User: Which surface does this nanobody cover on its target, a DUF4404 family protein from Chloroflexota?

Target: MADYKTLLQQLEGDLSKLAAASLDEDSRELVEGMREDIQDVLSSEAVPGFFSQRLSFFAMEFEADHPQLTALANQVINALSNMGI

Starting nanobody: EVQLVESGGGLVQPGGSLRLSCTASGMTYEIIIMGWYRQAPGNQRELAATIDLYGRKKYADSVKGRFTISRDKNTVYLQMNSLKPEDTAVYYCHLRVLDDNLLPLHYWGQGTQVTVSS

A model of the two together, with the target as the first chain:
Amino acid sequence: MADYKTLLQQLEGDLSKLAAASLDEDSRELVEGMREDIQDVLSSEAVPGFFSQRLSFFAMEFEADHPQLTALANQVINALSNMGI
Amino acid sequence: EVQLVESGGGLVQPGGSLRLSCTASGMTYEIIIMGWYRQAPGNQRELAATIDLYGRKKYADSVKGRFTISRDKNTVYLQMNSLKPEDTAVYYCHLRVLDDNLLPLHYWGQGTQVTVSS
């Protein structure tokens, strides 16, 4: 089972590919906002208390269009939950 | 405890302007979406405007170009320009958060009356 940092690196990578595609303004803001939050977690190696809520919001917004991204986001949420976060 | 303090409603002539504000205090969770809903007599409550935690804005078609939503931390503002009689309603501040179990919680203000009449 991959740890949360490995899952976040995978998610950031997939979001980077999506950000390079043609996105509408709302989708771009959501993707770039989540990428920034992930990069902050990875660089600081500390998880802010609200990060799971942000991941859940992200997953809900992208569920219909990008089910693979939402599955990965939910895997991060599960990994954080198992750590008591 | 969560408290919402709304202000800025009132009586205005057609073509006038009002600025609504709503400040949330006592929050233990990050506010995911803040916004304004409105309800005219005999109608269902409807969205007027929302802004999410990443700054994405959503407006009802009937107010686009006339209303502007903005947010500063736990305070949300609605600048209402070129007001019409059809904008007459009670305006409710609304917050959406996710709790520790990622379940939605909704908080509503008591509402502030906006009346547009000559």
């Amino acid at each position: 089972m991959a740890d949360y940092k490995t899952l976040l690196q995978q998610l950031e990578g997939d979001l980077s590919k999506l950000a390079a595609a043609s996105l509408d303004e709302d989708s771009r803001e959501l993707v770039e906002g989540m990428r920034e939050d992930i990069q902050d977690v990875l660089s600081s190696e500390a998880v802010p208390g609200f990060f799971s809520q942000r991941l859940s919001f992200f997953a809900m917004e992208f569920e219909a269009d990008h089910p693979q991204l939402t599955a990965l986001a939910n895997q991060v949420i599960n990994a954080l939950s198992n750590m008591g976060i | 405890e969560v408290q919402l303090v709304e202000s800025g409603g009132g009586l205005v002539q057609p073509g006038g302007s009002l600025r609504l504000s709503c400040t949330a205090s006592g929050m233990t969770y990050e506010i995911i979406i803040m916004g304004w809903y409105r309800q005219a007599p005999g109608n269902q409550r409807e969205l007027a405007a929302t802004i999410d935690l990443y700054g994405r804005k959503k407006y009802a078609d009937s107010v686009k170009g006339r209303f502007t939503i903005s947010r500063d931390k736990n305070t949300v503002y609605l600048q209402m320009n070129s007001l019409k009689p059809e904008d007459t309603a009670v305006y409710y501040c609304h917050l959406r958060v996710l709790d520790d179990n990622l379940l939605p919680l909704h908080y509503w203000g008591q509402g502030t009356q906006v009346t547009v009449s000559s």

Reply: It covers a helical face, with target D26 to D37 on one side and F50 to E61 on the other, and also reaches I77. Numbering is sequential along each chain, not an antibody scheme. Every structure here, and every verdict on binding, is computed rather than measured.

User: With the starting nanobody as the reference, take I32E in CDR1, where the isoleucine rests against target F57. Is this candidate predicted to hold on as well as before?

Reply: No, it is predicted to hold on far less well, and no reliable pose emerges. A charged carboxylate is probably a poor replacement for a hydrocarbon beside that aromatic ring.

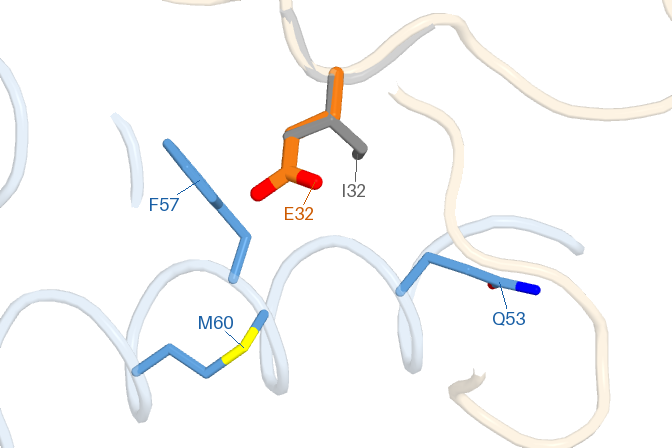
I32E laid onto the reference pose near target Q53, F57 and M60, with the old side chain gray, the new one orange and target residues blue. Dashes in these pictures mark polar contacts in a single prediction; some don't hold up in repeat predictions, and the text doesn't count them.

User: In CDR3, L102 touches target S52, Q53, S56 and I77. Is L102Y worth pursuing?

Reply: No, its predicted binding is worse. Tyrosine meets the same residues, but binder D99 loses its backbone hydrogen bond to target Q53. The larger ring may nudge the loop aside.

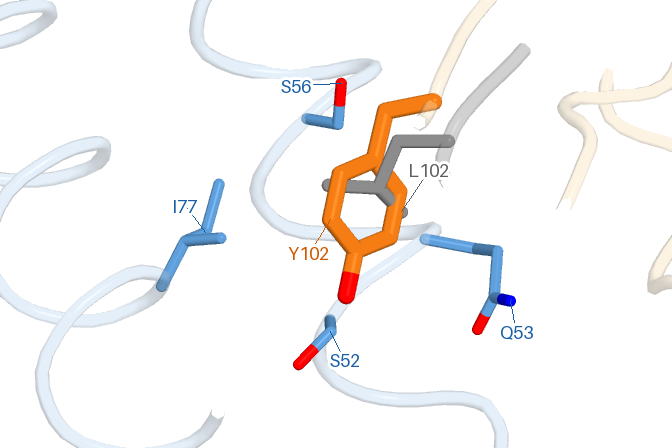
L102Y beside target S52, Q53, S56 and I77.

User: Y54 in CDR2 lies against target L30, G33 and F57 and hydrogen-bonds to D37. Should Y54F strengthen or weaken binding?

Reply: It is predicted to weaken it greatly, leaving no trustworthy pose. Only the hydroxyl is removed, which suggests that its bond to target D37 helps anchor the loop.

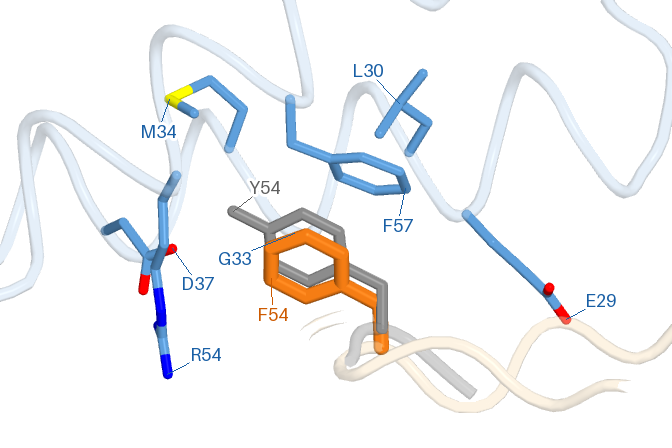
Y54F laid onto the reference pose near target L30, G33, D37 and F57.

User: L103 in CDR3 makes no lasting contact with the target. Is predicted binding gained or reduced with L103D?

Reply: Gained, so this candidate becomes the reference. Aspartate makes no lasting contact either, and binder L98 loses touch with target M60. The contacts don't explain the improvement.

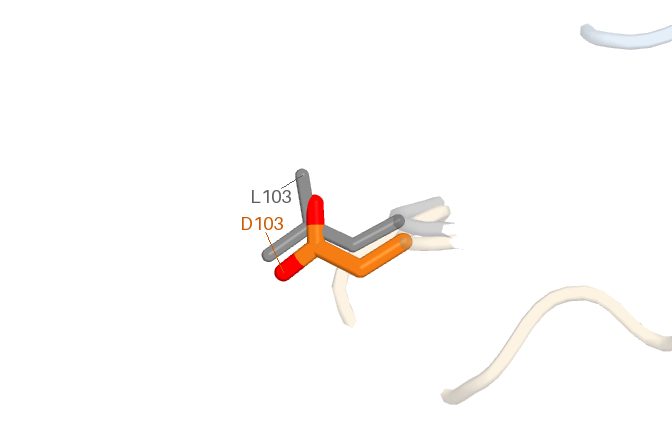
L103D, with no target residue close enough to draw.

User: L53 in CDR2 sits against target R54 and F57. How would you classify the effect of L53M on binding?

Reply: Predicted binding increases, and the mutation joins L103D in the reference. Methionine keeps both partners. Neighboring binder Y54 trades target F57 for packing against M34, D37 and R54, while binder R56 stops packing against target D26. The flexible methionine may let the tyrosine settle more snugly.

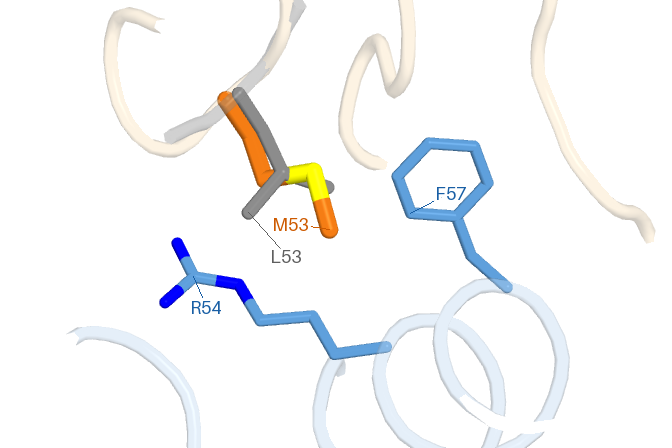
L53M beside target R54 and F57.

User: R96 in CDR3 only grazes target F57. Does R96F hold on as well as the reference?

Reply: Yes, and in the prediction even better, so it is carried forward too. Phenylalanine also just brushes F57. However, binder L98 now packs against that ring, binder D52 leaves it, and binder R56 again rests against target D26. The benefit may be indirect, through reshaping the surface around target F57.

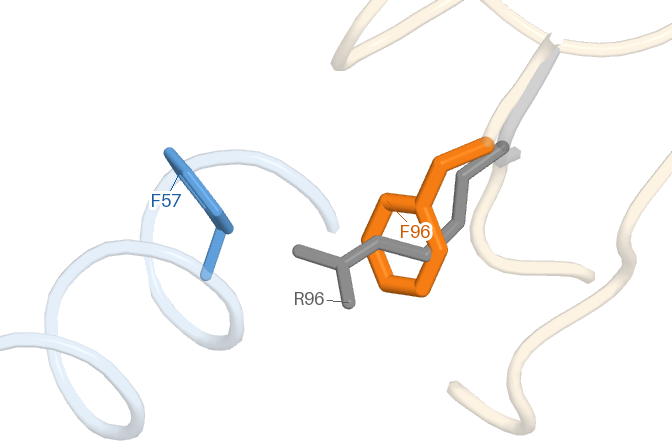
R96F near target F57.

User: R56 in CDR2 lies along target D26, E29 and L30, with salt bridges to D26 and E61. Is R56F worth pursuing?

Reply: No, it is expected to bind far worse, and it cannot be placed with confidence. The likely reason is that a neutral ring offers nothing to replace the salt bridges in this acidic patch.

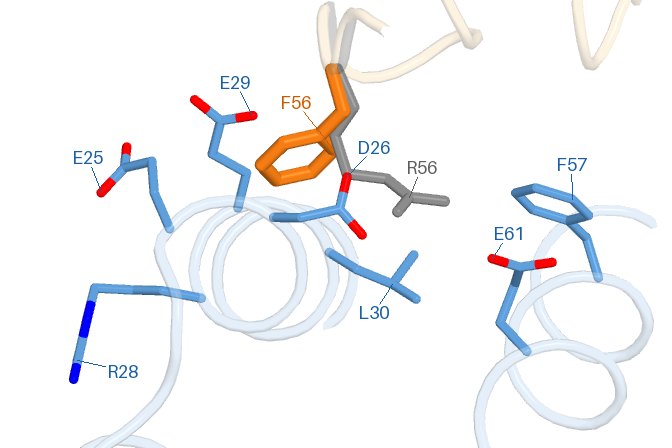
R56F laid onto the reference pose near target D26, E29, L30 and E61.

User: Back to binder L102, still against target S52, Q53, S56 and I77. Is L102N predicted to strengthen or weaken binding?

Reply: Neither; predicted binding stays about the same, and the reference keeps leucine. Asparagine packs only against target S56 but hydrogen-bonds to S52, perhaps offsetting the lost contacts. Together with the tyrosine result, this suggests size matters more here than polarity.

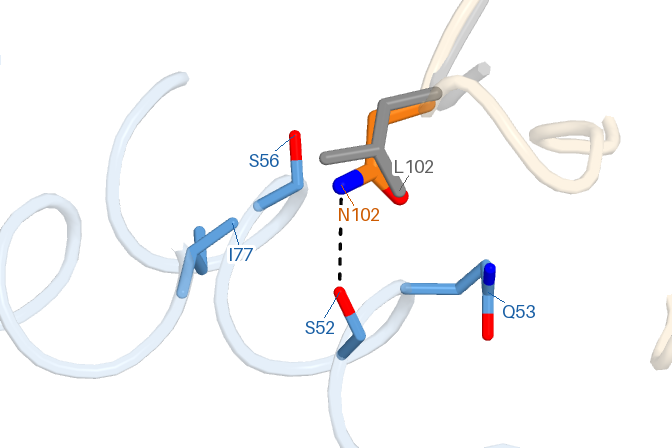
L102N beside target S52, Q53, S56 and I77.

User: K58 in CDR2 has only glancing contact with target D26 and E61. Is binding gained or reduced with K58E?

Reply: Neither; it is essentially unchanged in the prediction, so lysine stays. Glutamate has no persistent target contact. The position is probably too peripheral for a charge reversal to matter.

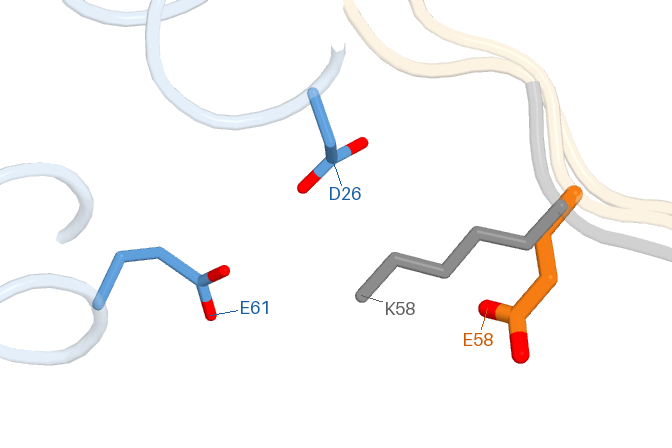
K58E near target D26 and E61.

User: How would you classify R56H, replacing the arginine that packs along target D26, E29 and L30 and pairs with D26 and E61?

Reply: Predicted binding decreases, though less severely than with phenylalanine. Histidine touches target D26 and E29 and hydrogen-bonds to D26, but loses L30 and both salt bridges. Being shorter and mostly neutral, it seems only a partial substitute.

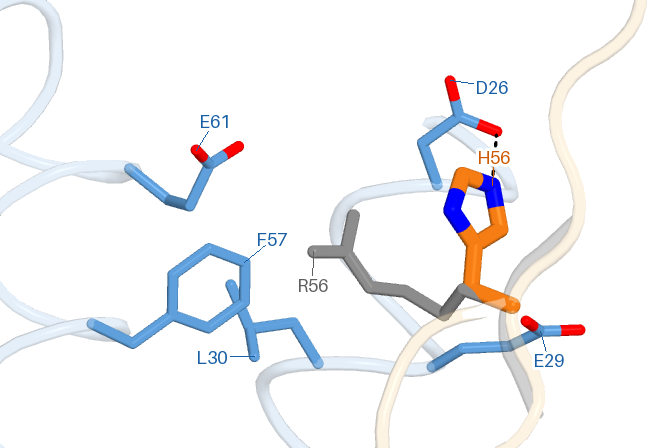
R56H near target D26, E29, L30 and E61.

User: L98 in CDR3 now nestles against target Q53, S56, F57 and M60. Does L98I hold on as well?

Reply: Yes, about as well by prediction, and the reference is unchanged. Isoleucine keeps those partners, and binder D100 gains a hydrogen bond to target Q53 with no evident payoff. Either branched hydrocarbon appears to fit.

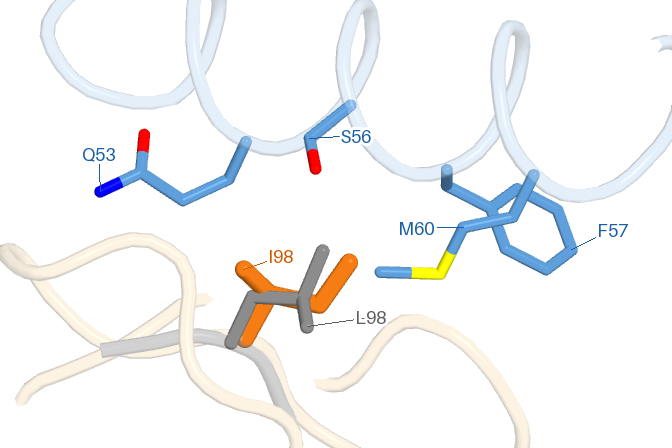
L98I beside target Q53, S56, F57 and M60.

User: Binder Y54 now packs against target L30, G33, M34, D37 and R54, still hydrogen-bonding to D37. Is Y54D worth pursuing?

Reply: No, modelled binding is far worse, with no dependable pose. Aspartate gives up the ring's broad packing and would bring a negative charge near target D37, both plausible causes.

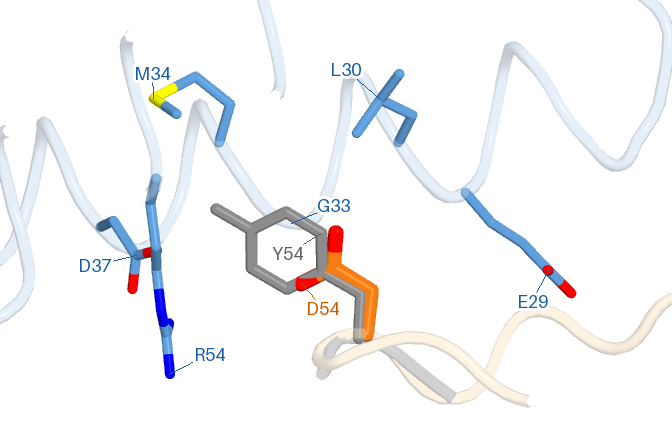
Y54D laid onto the reference pose near target L30, M34, D37 and R54.

User: D100 in CDR3 just skims target Q53. Should D100E strengthen or weaken binding?

Reply: Neither; predicted binding is about level, so aspartate stays. Glutamate skims the same residue, and its extra length apparently finds nothing new to grip.

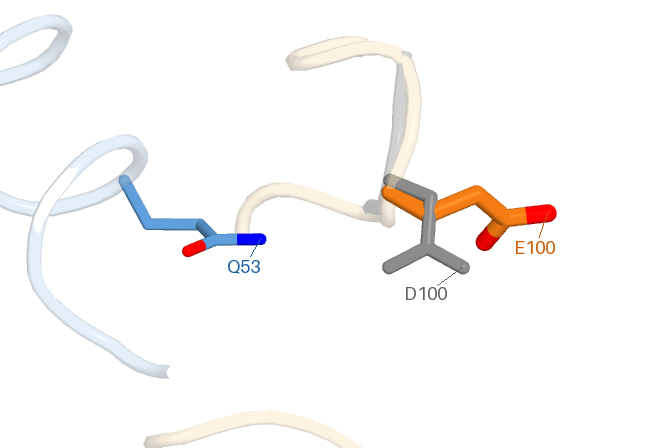
D100E near target Q53.

User: Next door, binder D99 hydrogen-bonds to target Q53 through its backbone. Is binding gained or reduced with D99K?

Reply: Reduced, according to the prediction. Lysine has no steady target contact, binder L98 and L102 both leave target Q53, and L102 also leaves S52. New hydrogen bonds from binder E30 and N101 to target Q53, plus N101 packing on target S52, do not compensate. Since the original bond uses the backbone, the aspartate side chain may matter by shaping the loop.

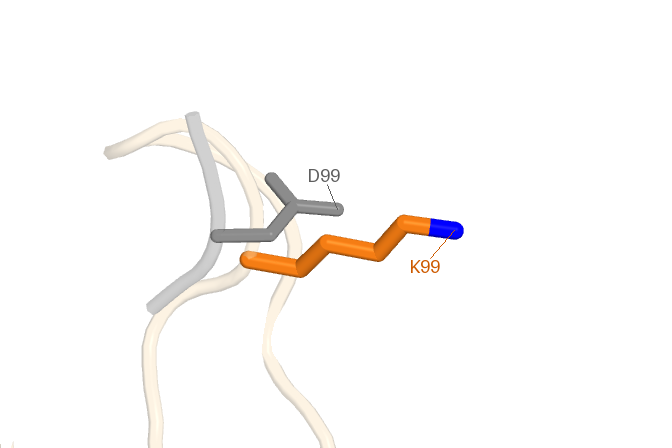
D99K, with no target residue close enough to draw.

User: How would you classify D100N, at the binder aspartate that lightly touches target Q53?

Reply: Predicted binding is about unchanged, and the reference stands. Asparagine makes the same faint contact, so the negative charge here seems dispensable.

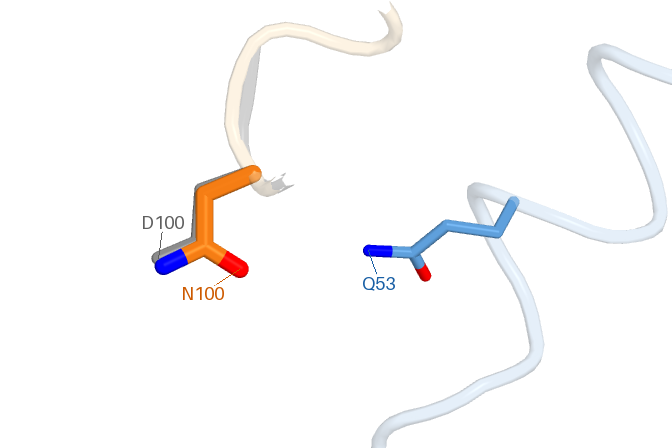
D100N near target Q53.

User: Y54S replaces the tyrosine that spans target L30, G33, M34, D37 and R54 and bonds to D37. Does this candidate hold on as well as the reference?

Reply: No, it is predicted to hold on far less well, and its pose is uncertain. Serine has a hydroxyl but is probably too short to reach target D37 or fill the space. With the phenylalanine and aspartate results, this suggests that ring and hydroxyl are needed together.

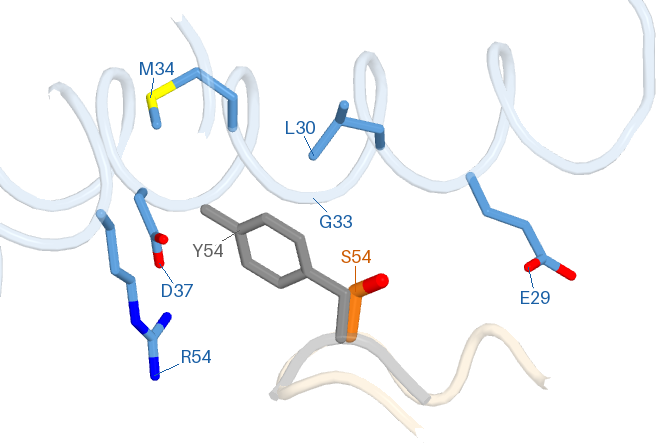
Y54S laid onto the reference pose near target L30, M34, D37 and R54.

User: Which design is best overall?

Reply: L53M/R96F/L103D, which is predicted to bind far better than the start and has a confidently modelled interface.

Final nanobody: EVQLVESGGGLVQPGGSLRLSCTASGMTYEIIIMGWYRQAPGNQRELAATIDMYGRKKYADSVKGRFTISRDKNTVYLQMNSLKPEDTAVYYCHLFVLDDNLDPLHYWGQGTQVTVSS

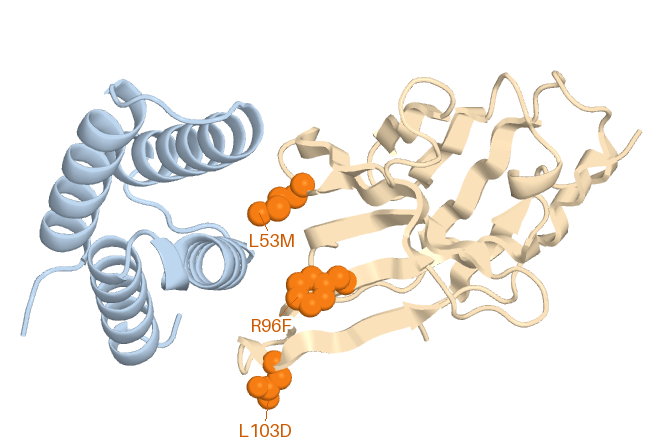
The whole final complex, with the target pale blue, the binder pale orange and side chains that differ from the start as orange spheres.

User: What does this target want from a binder?

Reply: The predictions favor nonpolar side chains around target F57, supplied by binder I32, I33, M53 and leucine or isoleucine at 98. They favor tyrosine at binder 54, packing and bonding to target D37, and arginine at binder 56, pairing with target D26 and E61. Binder E30 also forms a salt bridge with target R54, though no mutation tests it.

In CDR3, they favor keeping D99, whose backbone meets target Q53, and a modest-sized residue such as leucine or asparagine at 102. Binder F96 and D103 help with little or no direct contact, while positions 58 and 100 tolerate the changes tried. The predictions argue against glutamate at binder 32, lysine at 99, a bulky ring at 102, losing the positive charge at 56, and giving up either the ring or the hydroxyl at 54.